A binder for this site on a bacterial HTH MerR-type domain-containing protein has to suit a chemically mixed surface. An aromatic ring and a few nonpolar side chains lie among hydroxyl groups, an aspartate and several positive charges, so covering the greasy parts risks burying polar groups without partners.

Target sequence: MTIKEVSERYGISQDTLRYYEKAGLIPEVTRTAGGIRDYQPDDLGWLELALCMRSAGLPVNGIVEYRRLFQQGESTIPQRLKLLTDQREELLGMKQQIEQTLERLNYKISVYERAVKTGILSWDEQEKCSGDDNS

Starting binder: GELTEEEKKERLRELFEILYSSIEDEEKKEEFRRRFQNQKKMFFRDIRLGQDLEILLDVILEMYEDIVEN

In silico complex, binder last:
Amino acid sequence: MTIKEVSERYGISQDTLRYYEKAGLIPEVTRTAGGIRDYQPDDLGWLELALCMRSAGLPVNGIVEYRRLFQQGESTIPQRLKLLTDQREELLGMKQQIEQTLERLNYKISVYERAVKTGILSWDEQEKCSGDDNS
Amino acid sequence: GELTEEEKKERLRELFEILYSSIEDEEKKEEFRRRFQNQKKMFFRDIRLGQDLEILLDVILEMYEDIVEN
């Protein structure tokens, strides 16, 4: 398959596909006699794995390492698990930060909902001093 | 020493600006800007996650060459 066909099939830019090849997420792609990339079935298999891992938030370096470990066979399953569990902890941390930010925003919204009804902007003294830095 | 995350991001912007300013054809110039902008968020994220700056610079150069050689 050409890079354009792969791009259309998977909904990712040709520039992203070139980046993935240079970074080692997929193997170096075979070229035709005219110098055109010709993605083989094995290349597409590695691309699909890379897309799955990227959607789970793994950094490119982590996916290259996961691929290296995967190619060594079943003996590396514990190391592959560690890569995935480390990423899970990162995502849980991001989720917690988003929830805290949303809580602060919801409070500000509630203050304005009251102000719309009363014509007066007011809030609880404790929440004014909560250390809300927004940075 | 090693470059900071912000220094690496600035290196990407600098290469983009140099190559962008060298393009005379307005349509190609706009195409290069659009393609770089489409990738920029991912490049900056991957820098934060420890990606090799040289790989990202090479991608920008290939993008430029693809456009100017069309």
């Amino acid at each position: 398959m050409t890079i354009k066909e792969v791009s259309e099939r998977y909904g990712i830019s040709q520039d992203t596909l070139r980046y993935y090849e240079k970074a080692g997420l997929i193997p170096e792609v075979t070229r035709t006699a005219g110098g055109i990339r010709d993605y083989q079935p094995d290349d597409l298999g590695w691309l699909e794995l890379a897309l799955c891992m990227r959607s789970a938030g793994l950094p490119v370096n982590g996916i290259v390492e996961y691929r290296r470990l995967f190619q060594q066979g079943e003996s590396t399953i514990p190391q592959r698990l560690k890569l995935l569990t480390d990423q899970r902890e990162e995502l849980l941390g991001m989720k917690q930060q988003i929830e805290q930010t949303l809580e602060r925003l919801n409070y500000k919204i509630s203050v304005y909902e009251r102000a719309v009804k009363t014509g007066i902007l007011s809030w609880d003294e404790q929440e004014k001093c909560s250390g809300d830095d927004n940075s | 020493g090693e470059l900071t995350e912000e220094e690496k991001k600035e290196r990407l912007r600098e290469l983009f600006e140099i190559l962008y300013s060298s393009i005379e054809d307005e349509e190609k110039k706009e195409e290069f800007r659009r393609r770089f902008q489409n990738q920029k968020k991912m490049f900056f994220r991957d820098i934060r996650l420890g990606q090799d700056l040289e790989i990202l610079l090479d991608v920008i150069l290939e993008m430029y060459e693809d456009i100017v050689e069309n």

The binder met the site with its second and third helices and the loop between them. All structures here were modelled, and every verdict on binding is a prediction drawn from those models, not a measurement. Each trial was built on the best design so far, called the reference.

## Trial 1: Q39E

The Q39E mutation seemed to hurt predicted binding badly. In helix 2, the binder's Q39 had hydrogen-bonded to the target's S13 and T16 while resting against D15. Glutamate has nearly the same shape, but loses the amide donor and brings a negative charge close to that aspartate. This may have been costly in the starting background, though the variant could not be placed reliably enough to check. It was dropped.

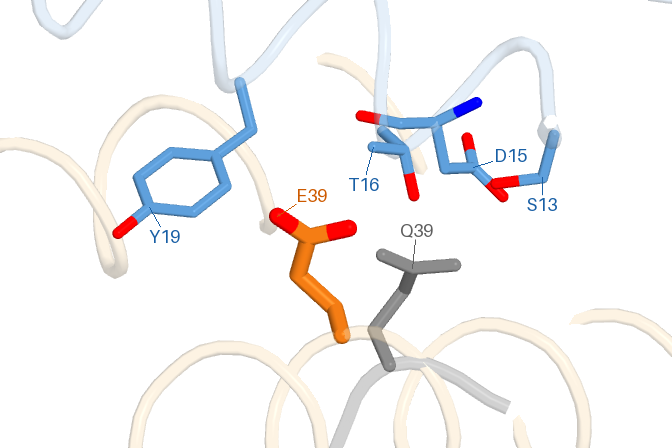
Q39E laid onto the earlier pose, with the old side chain in gray, the new one in orange, and target S13, D15, T16 and Y19 in blue. Dashes in these pictures mark polar contacts in a single prediction; some don't hold up in repeat predictions, and the text doesn't count them.

## Trial 2: Q39F, L49N and I55L

The binder with Q39F, L49N and I55L was predicted to underperform the reference. F39 lay against the target's D15, T16 and Y19, but a phenyl ring could not keep the hydrogen bonds to S13 and T16. N49 still met target P59, and L55 still met Y19, K22 and A23. Elsewhere, the binder's F43 lost touch with Y19, as did D58 with K22. The missing hydrogen bonds were a plausible cause, but no single mutation could be blamed, and none was kept.

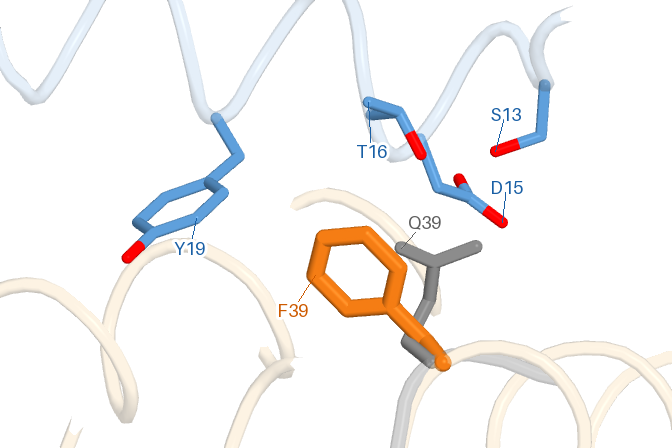
Q39F beside target S13, D15, T16 and Y19.

## Trial 3: D46N

In the D46N variant, predicted recognition of the target was far poorer. The binder's D46, in helix 2, had sat against the target's Y19, hydrogen-bonded to it and formed a salt bridge with R54. Asparagine preserves the size but removes the charge, and the model no longer settled on a trustworthy arrangement. The carboxylate was probably what mattered, and D46 stayed.

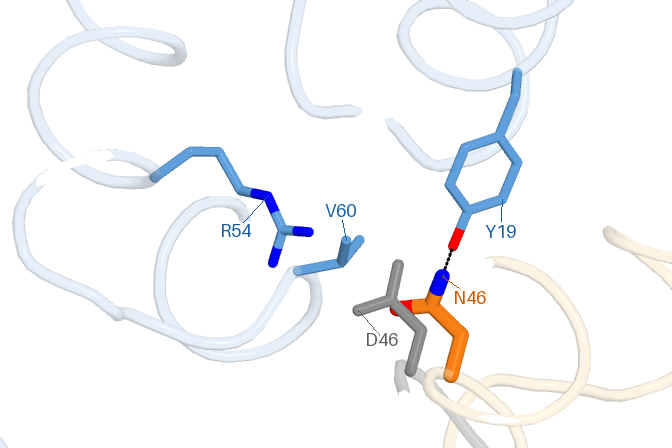
D46N with target Y19, R54 and V60.

## Trial 4: F43L, G50L and M63L

For this binder, F43L, G50L and M63L together greatly hindered predicted binding. The binder's F43 had leaned on target Y19, the loop residue G50 had grazed N61, and M63 in helix 3 had rested against D15. The variant gave no dependable structure. Glycine allows backbone angles that leucine finds difficult, so the loop may have been strained, but either of the other mutations could have contributed. All were discarded.

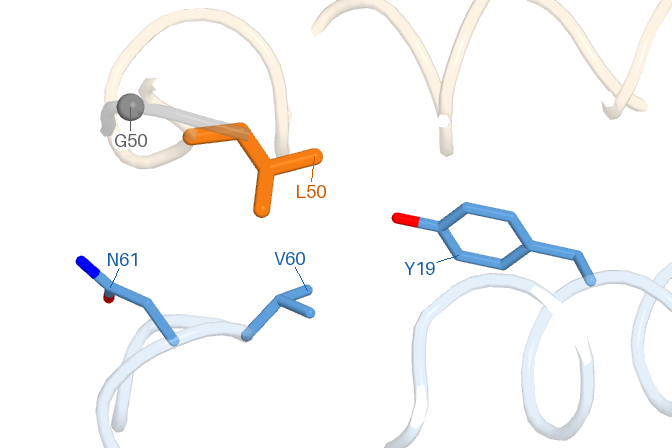
G50L near target Y19, V60 and N61.

## Trial 5: L49Q

The binder was altered by L49Q, and its modelled grip on the target tightened. Position 49, at the end of helix 2, lay against the target's P59 both before and after, so the contacts did not explain the gain. Glutamine may suit a partly exposed spot, with its methylenes touching the proline and its amide facing water. This variant became the reference.

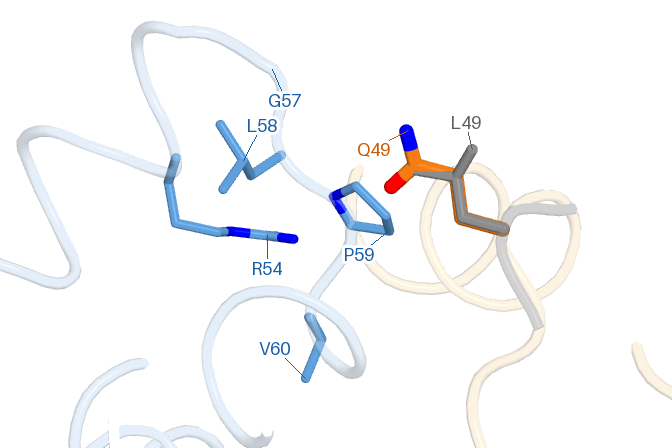
L49Q with target R54, G57, L58, P59 and V60.

## Trial 6: I55D

Versus the reference, the I55D variant was predicted to be a much weaker binder. The binder's I55, in helix 3, had fitted against the target's Y19, K22 and A23. Aspartate only brushed K22 and A23 and formed no salt bridge with the lysine. The binder also lost the hydrogen bond from Q51 to Y19 and the contact of V59 with K22. A short, charged side chain was probably a poor cover for this nonpolar patch, and isoleucine was retained.

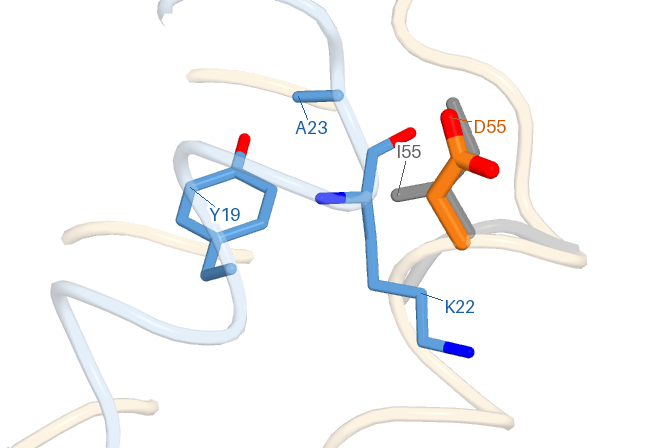
I55D facing target Y19, K22 and A23.

## Trial 7: F43W

The F43W mutation seemed to do essentially nothing to predicted binding. Like phenylalanine, tryptophan lay against the target's Y19, and the binder's D46 picked up a contact with V60. This helix 2 position apparently had room for a larger ring but did not reward it. F43 stayed.

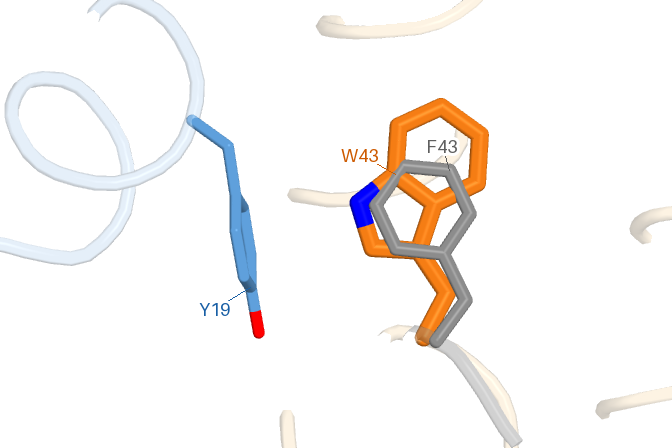
F43W next to target Y19.

## Trial 8: M42D

The binder with M42D roughly matched the reference in predicted binding. M42, in helix 2, had rested on the target's T16 and Y19, whereas aspartate made only glancing contact with T16 and R54. Either the methionine contributed little, or a negative charge near R54 made up for its loss, although no salt bridge appeared. With nothing gained, M42 was kept.

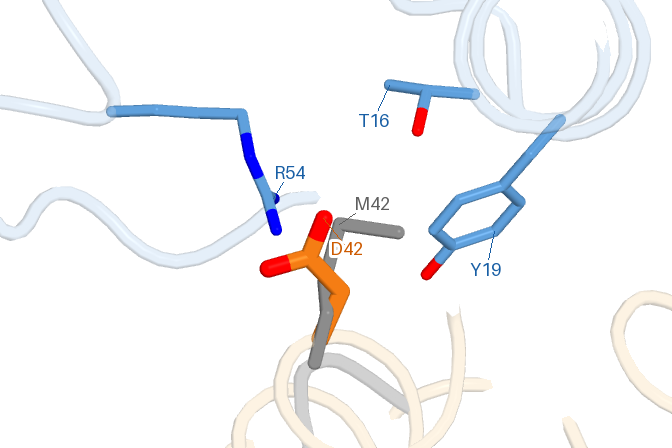
M42D among target T16, Y19 and R54.

## Trial 9: R35S, D46F and E62H

In the variant carrying R35S, D46F and E62H, recognition of the target was computed to be far poorer. The binder's R35 had formed a salt bridge with target D15, D46 with R54, and E62 with R18, K22 and R37. The replacements gave up that charge pairing on both helices, and phenylalanine also removed the hydrogen-bonding group facing Y19. No reliable complex emerged. Since D46N alone had been so damaging, this result said little about R35 or E62 individually. The reference stood.

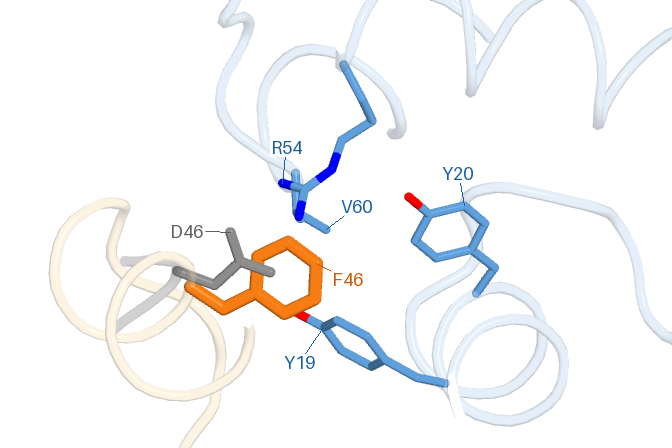
D46F laid onto the earlier pose, with target Y19, Y20, R54 and V60.

## Trial 10: Q49Y, Q51V and D66A

For this binder, the combination of Q49Y, Q51V and D66A strongly hindered predicted binding. Y49 kept the contact with target P59 and added a backbone hydrogen bond to N61. In the loop, V51 gave up glutamine's hydrogen bond to Y19 and met V60, which the binder's D46 now touched too. D66 had been only marginally in contact with target R18, and alanine made no lasting contact at all.

Removing an acid near the target's basic patch may have mattered, but these modest changes did not clearly account for so large a drop. The set was rejected.

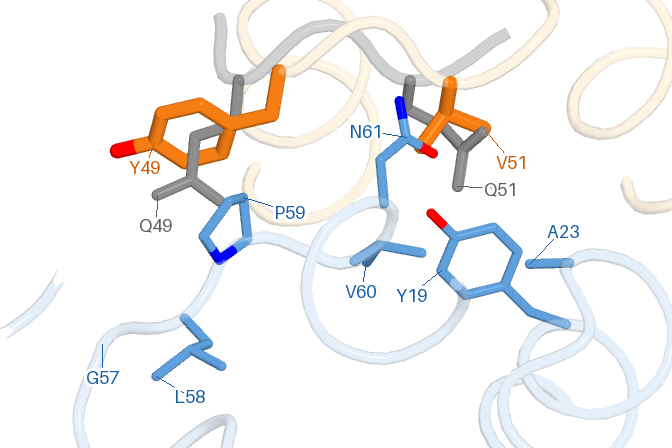
Q49Y and Q51V with target Y19, A23, P59, V60 and N61.

## Trial 11: M63W

The binder was altered by M63W, which loosened its predicted grip. Tryptophan lay against the target's D15, as methionine had. The binder's R45 gained a hydrogen bond to the backbone of target R54 and Q51 reached V60, but I55 came away from Y19. The bulky ring may have nudged helix 3 out of its preferred fit, and the mutation was not kept.

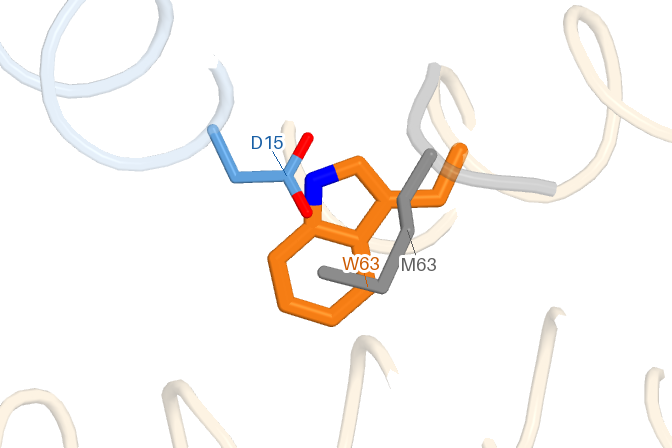
M63W against target D15.

## Trial 12: M63Q

Versus the reference, the M63Q variant was probably the weaker binder in the model. Although glutamine can donate hydrogen bonds, it merely skimmed the target's D15. The binder's Q39 traded its bonds to S13 and T16 for one to the D15 backbone, D46 gained contact with V60, and I55 again left Y19. Polarity alone was apparently not enough at position 63, and the reference was unchanged.

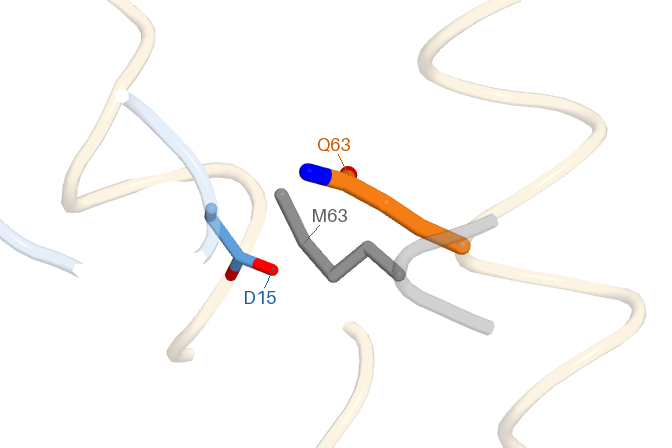
M63Q near target D15.

## Trial 13: D46E

The D46E mutation seemed to hurt predicted binding, though less severely than D46N. Glutamate kept the hydrogen bond and packing with target Y19 and the salt bridge to R54. Around it, the binder's Q49 gained a hydrogen bond to R54 and Q51 settled against Y19, while F43 lost Y19 and V59 lost K22. The extra methylene probably satisfied the same partners at the expense of the neighbouring fit. Aspartate remained.

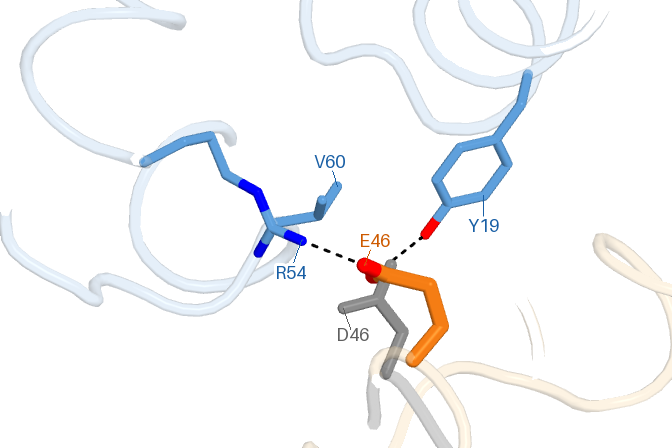
D46E with target Y19, R54 and V60.

## Trial 14: Q39S, M42Y and D46Y

The binder with Q39S, M42Y and D46Y fell far short of the reference in predicted binding. Serine shortened the side chain that had reached the target's S13 and T16, while the tyrosines added bulk beside Y19 and removed the charge paired with R54. The model could not place this variant with any certainty. The result agreed with the other losses of D46 without isolating that cause, and nothing was carried forward.

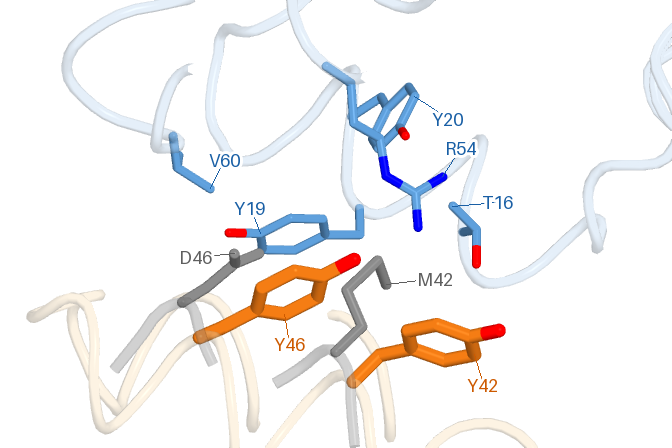
D46Y and M42Y with target T16, Y19, Y20, R54 and V60.

## Trial 15: Q39E, Q51V and M63S

In the variant with Q39E, Q51V and M63S, predicted recognition of the target was better. E39 kept the hydrogen bonds to target S13 and T16, despite lying against the like-charged D15. V51 exchanged a hydrogen bond to Y19 for nonpolar contact with Y19 and V60. S63 hydrogen-bonded to D15, which methionine had only leaned on, and the binder's D66 came to rest against R18.

Q39E had fared very badly alone in trial 1, before L49Q was present, and Q51V had belonged to the unsuccessful set in trial 10. Perhaps serine, by giving D15 a hydrogen-bond partner, made a nearby glutamate tolerable. No variant separated these effects, so the credit belonged to the combination, which became the reference.

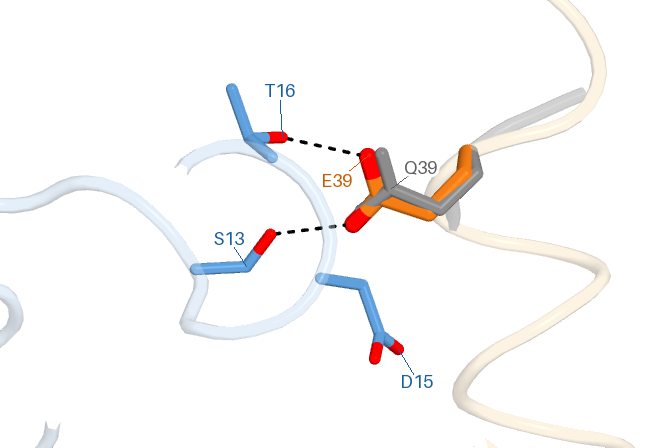
Q39E beside target S13, D15 and T16.

## Trial 16: Q49E

For this binder, Q49E was predicted to be about neutral for binding. Glutamate touched the target's P59 just as glutamine had, and formed no salt bridge with R54. That fitted the idea of a partly exposed position where the stem makes the contact and the tip can be either an amide or an acid. Q49 was kept.

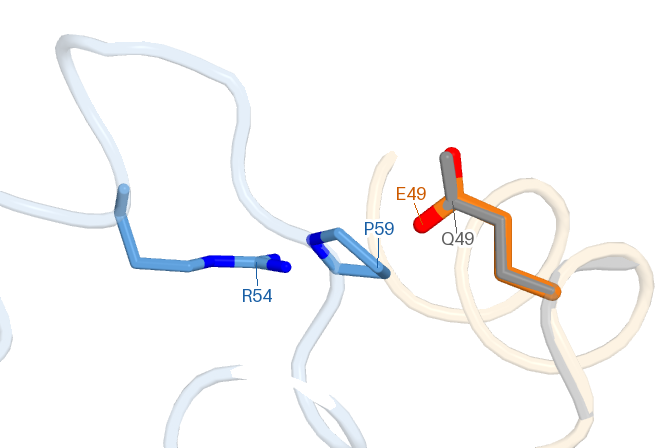
Q49E with target R54 and P59.

## Trial 17: M42S, R45S and S63N

The binder was altered by M42S, R45S and S63N, and its computed grip loosened drastically. The mutations shortened the side chain covering target T16 and Y19, removed an arginine close to the like-charged R54, and replaced the hydroxyl bonded to D15 with a larger amide. Relieving repulsion might have been expected to help, and position 42 had earlier tolerated aspartate. That cast some suspicion on S63N, but without a credible structure or single mutants the cause stayed open. The set was dropped.

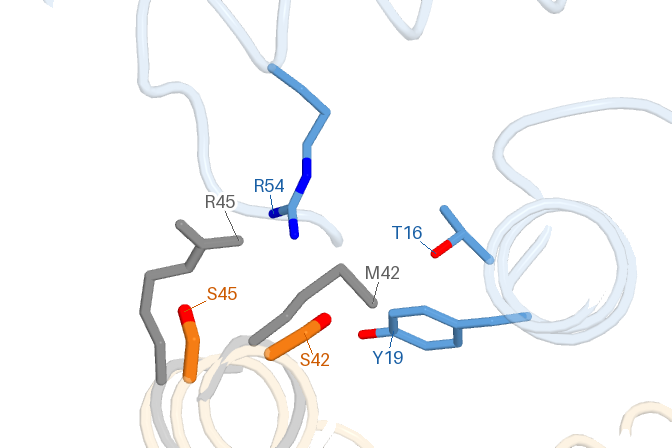
M42S and R45S laid onto the earlier pose, with target T16, Y19 and R54.

## Trial 18: V51M

Versus the reference, the V51M variant was predicted to be the weaker binder. Methionine met the target's Y19 and V60 just as valine had, so the contacts offered no explanation. Compact, branched valine may simply have fitted this loop position with less flexibility to lose. V51 stayed.

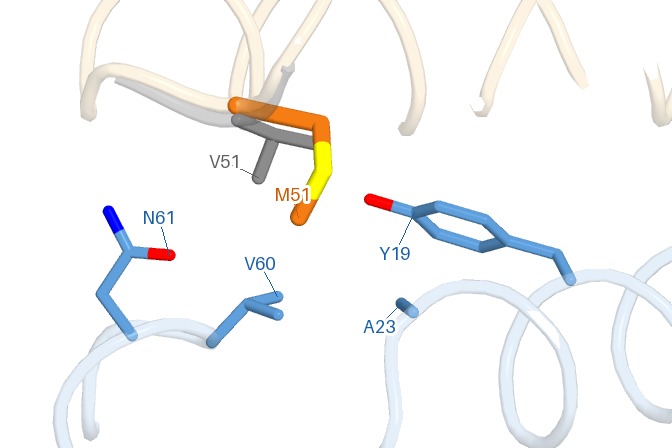
V51M among target Y19, A23, V60 and N61.

## What the predictions favor

The best design came from trial 15 and carried Q39E, L49Q, Q51V and M63S. It had a confidently modelled interface and was predicted to bind better than the starting binder.

Final binder: GELTEEEKKERLRELFEILYSSIEDEEKKEEFRRRFQNEKKMFFRDIRQGVDLEILLDVILESYEDIVEN

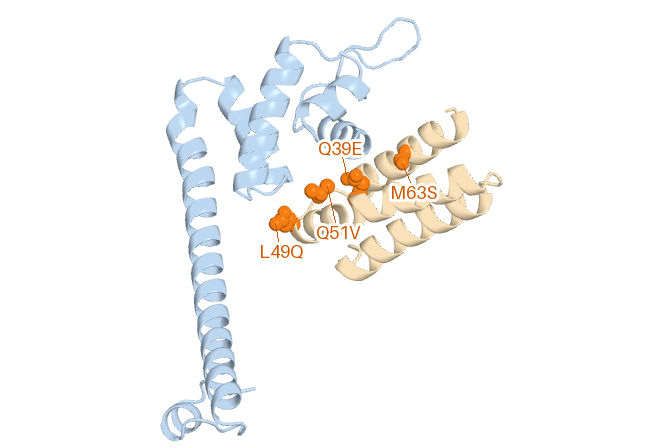
The final complex, with the target in pale blue, the binder in pale orange, and side chains that differ from the start as orange spheres.

The predictions favored an interface built around the target's Y19. The clearest preference was for aspartate at binder position 46, which hydrogen-bonded to Y19 and paired with R54. Both its charge and its length appeared to count. Nonpolar binder residues surrounded the tyrosine: F43, V51, I55, L56 and V59. Tryptophan served equally well at 43, valine did better than methionine at 51, and aspartate was tolerated in place of methionine at 42.

Toward the target's S13, D15 and T16, the models favored a hydrogen-bonding side chain at binder position 39, with glutamate succeeding only alongside Q49, V51 and S63. At 49, beside target P59, glutamine beat leucine and glutamate did about as well. The final design also kept R35 paired with target D15, and E62 and D66 against the basic patch around R18, although these and the loop's G50 were never changed alone.

The things to avoid, on these predictions, were neutralizing or lengthening D46, putting aspartate on the nonpolar patch under I55, placing tryptophan or glutamine at 63, and introducing E39 on its own.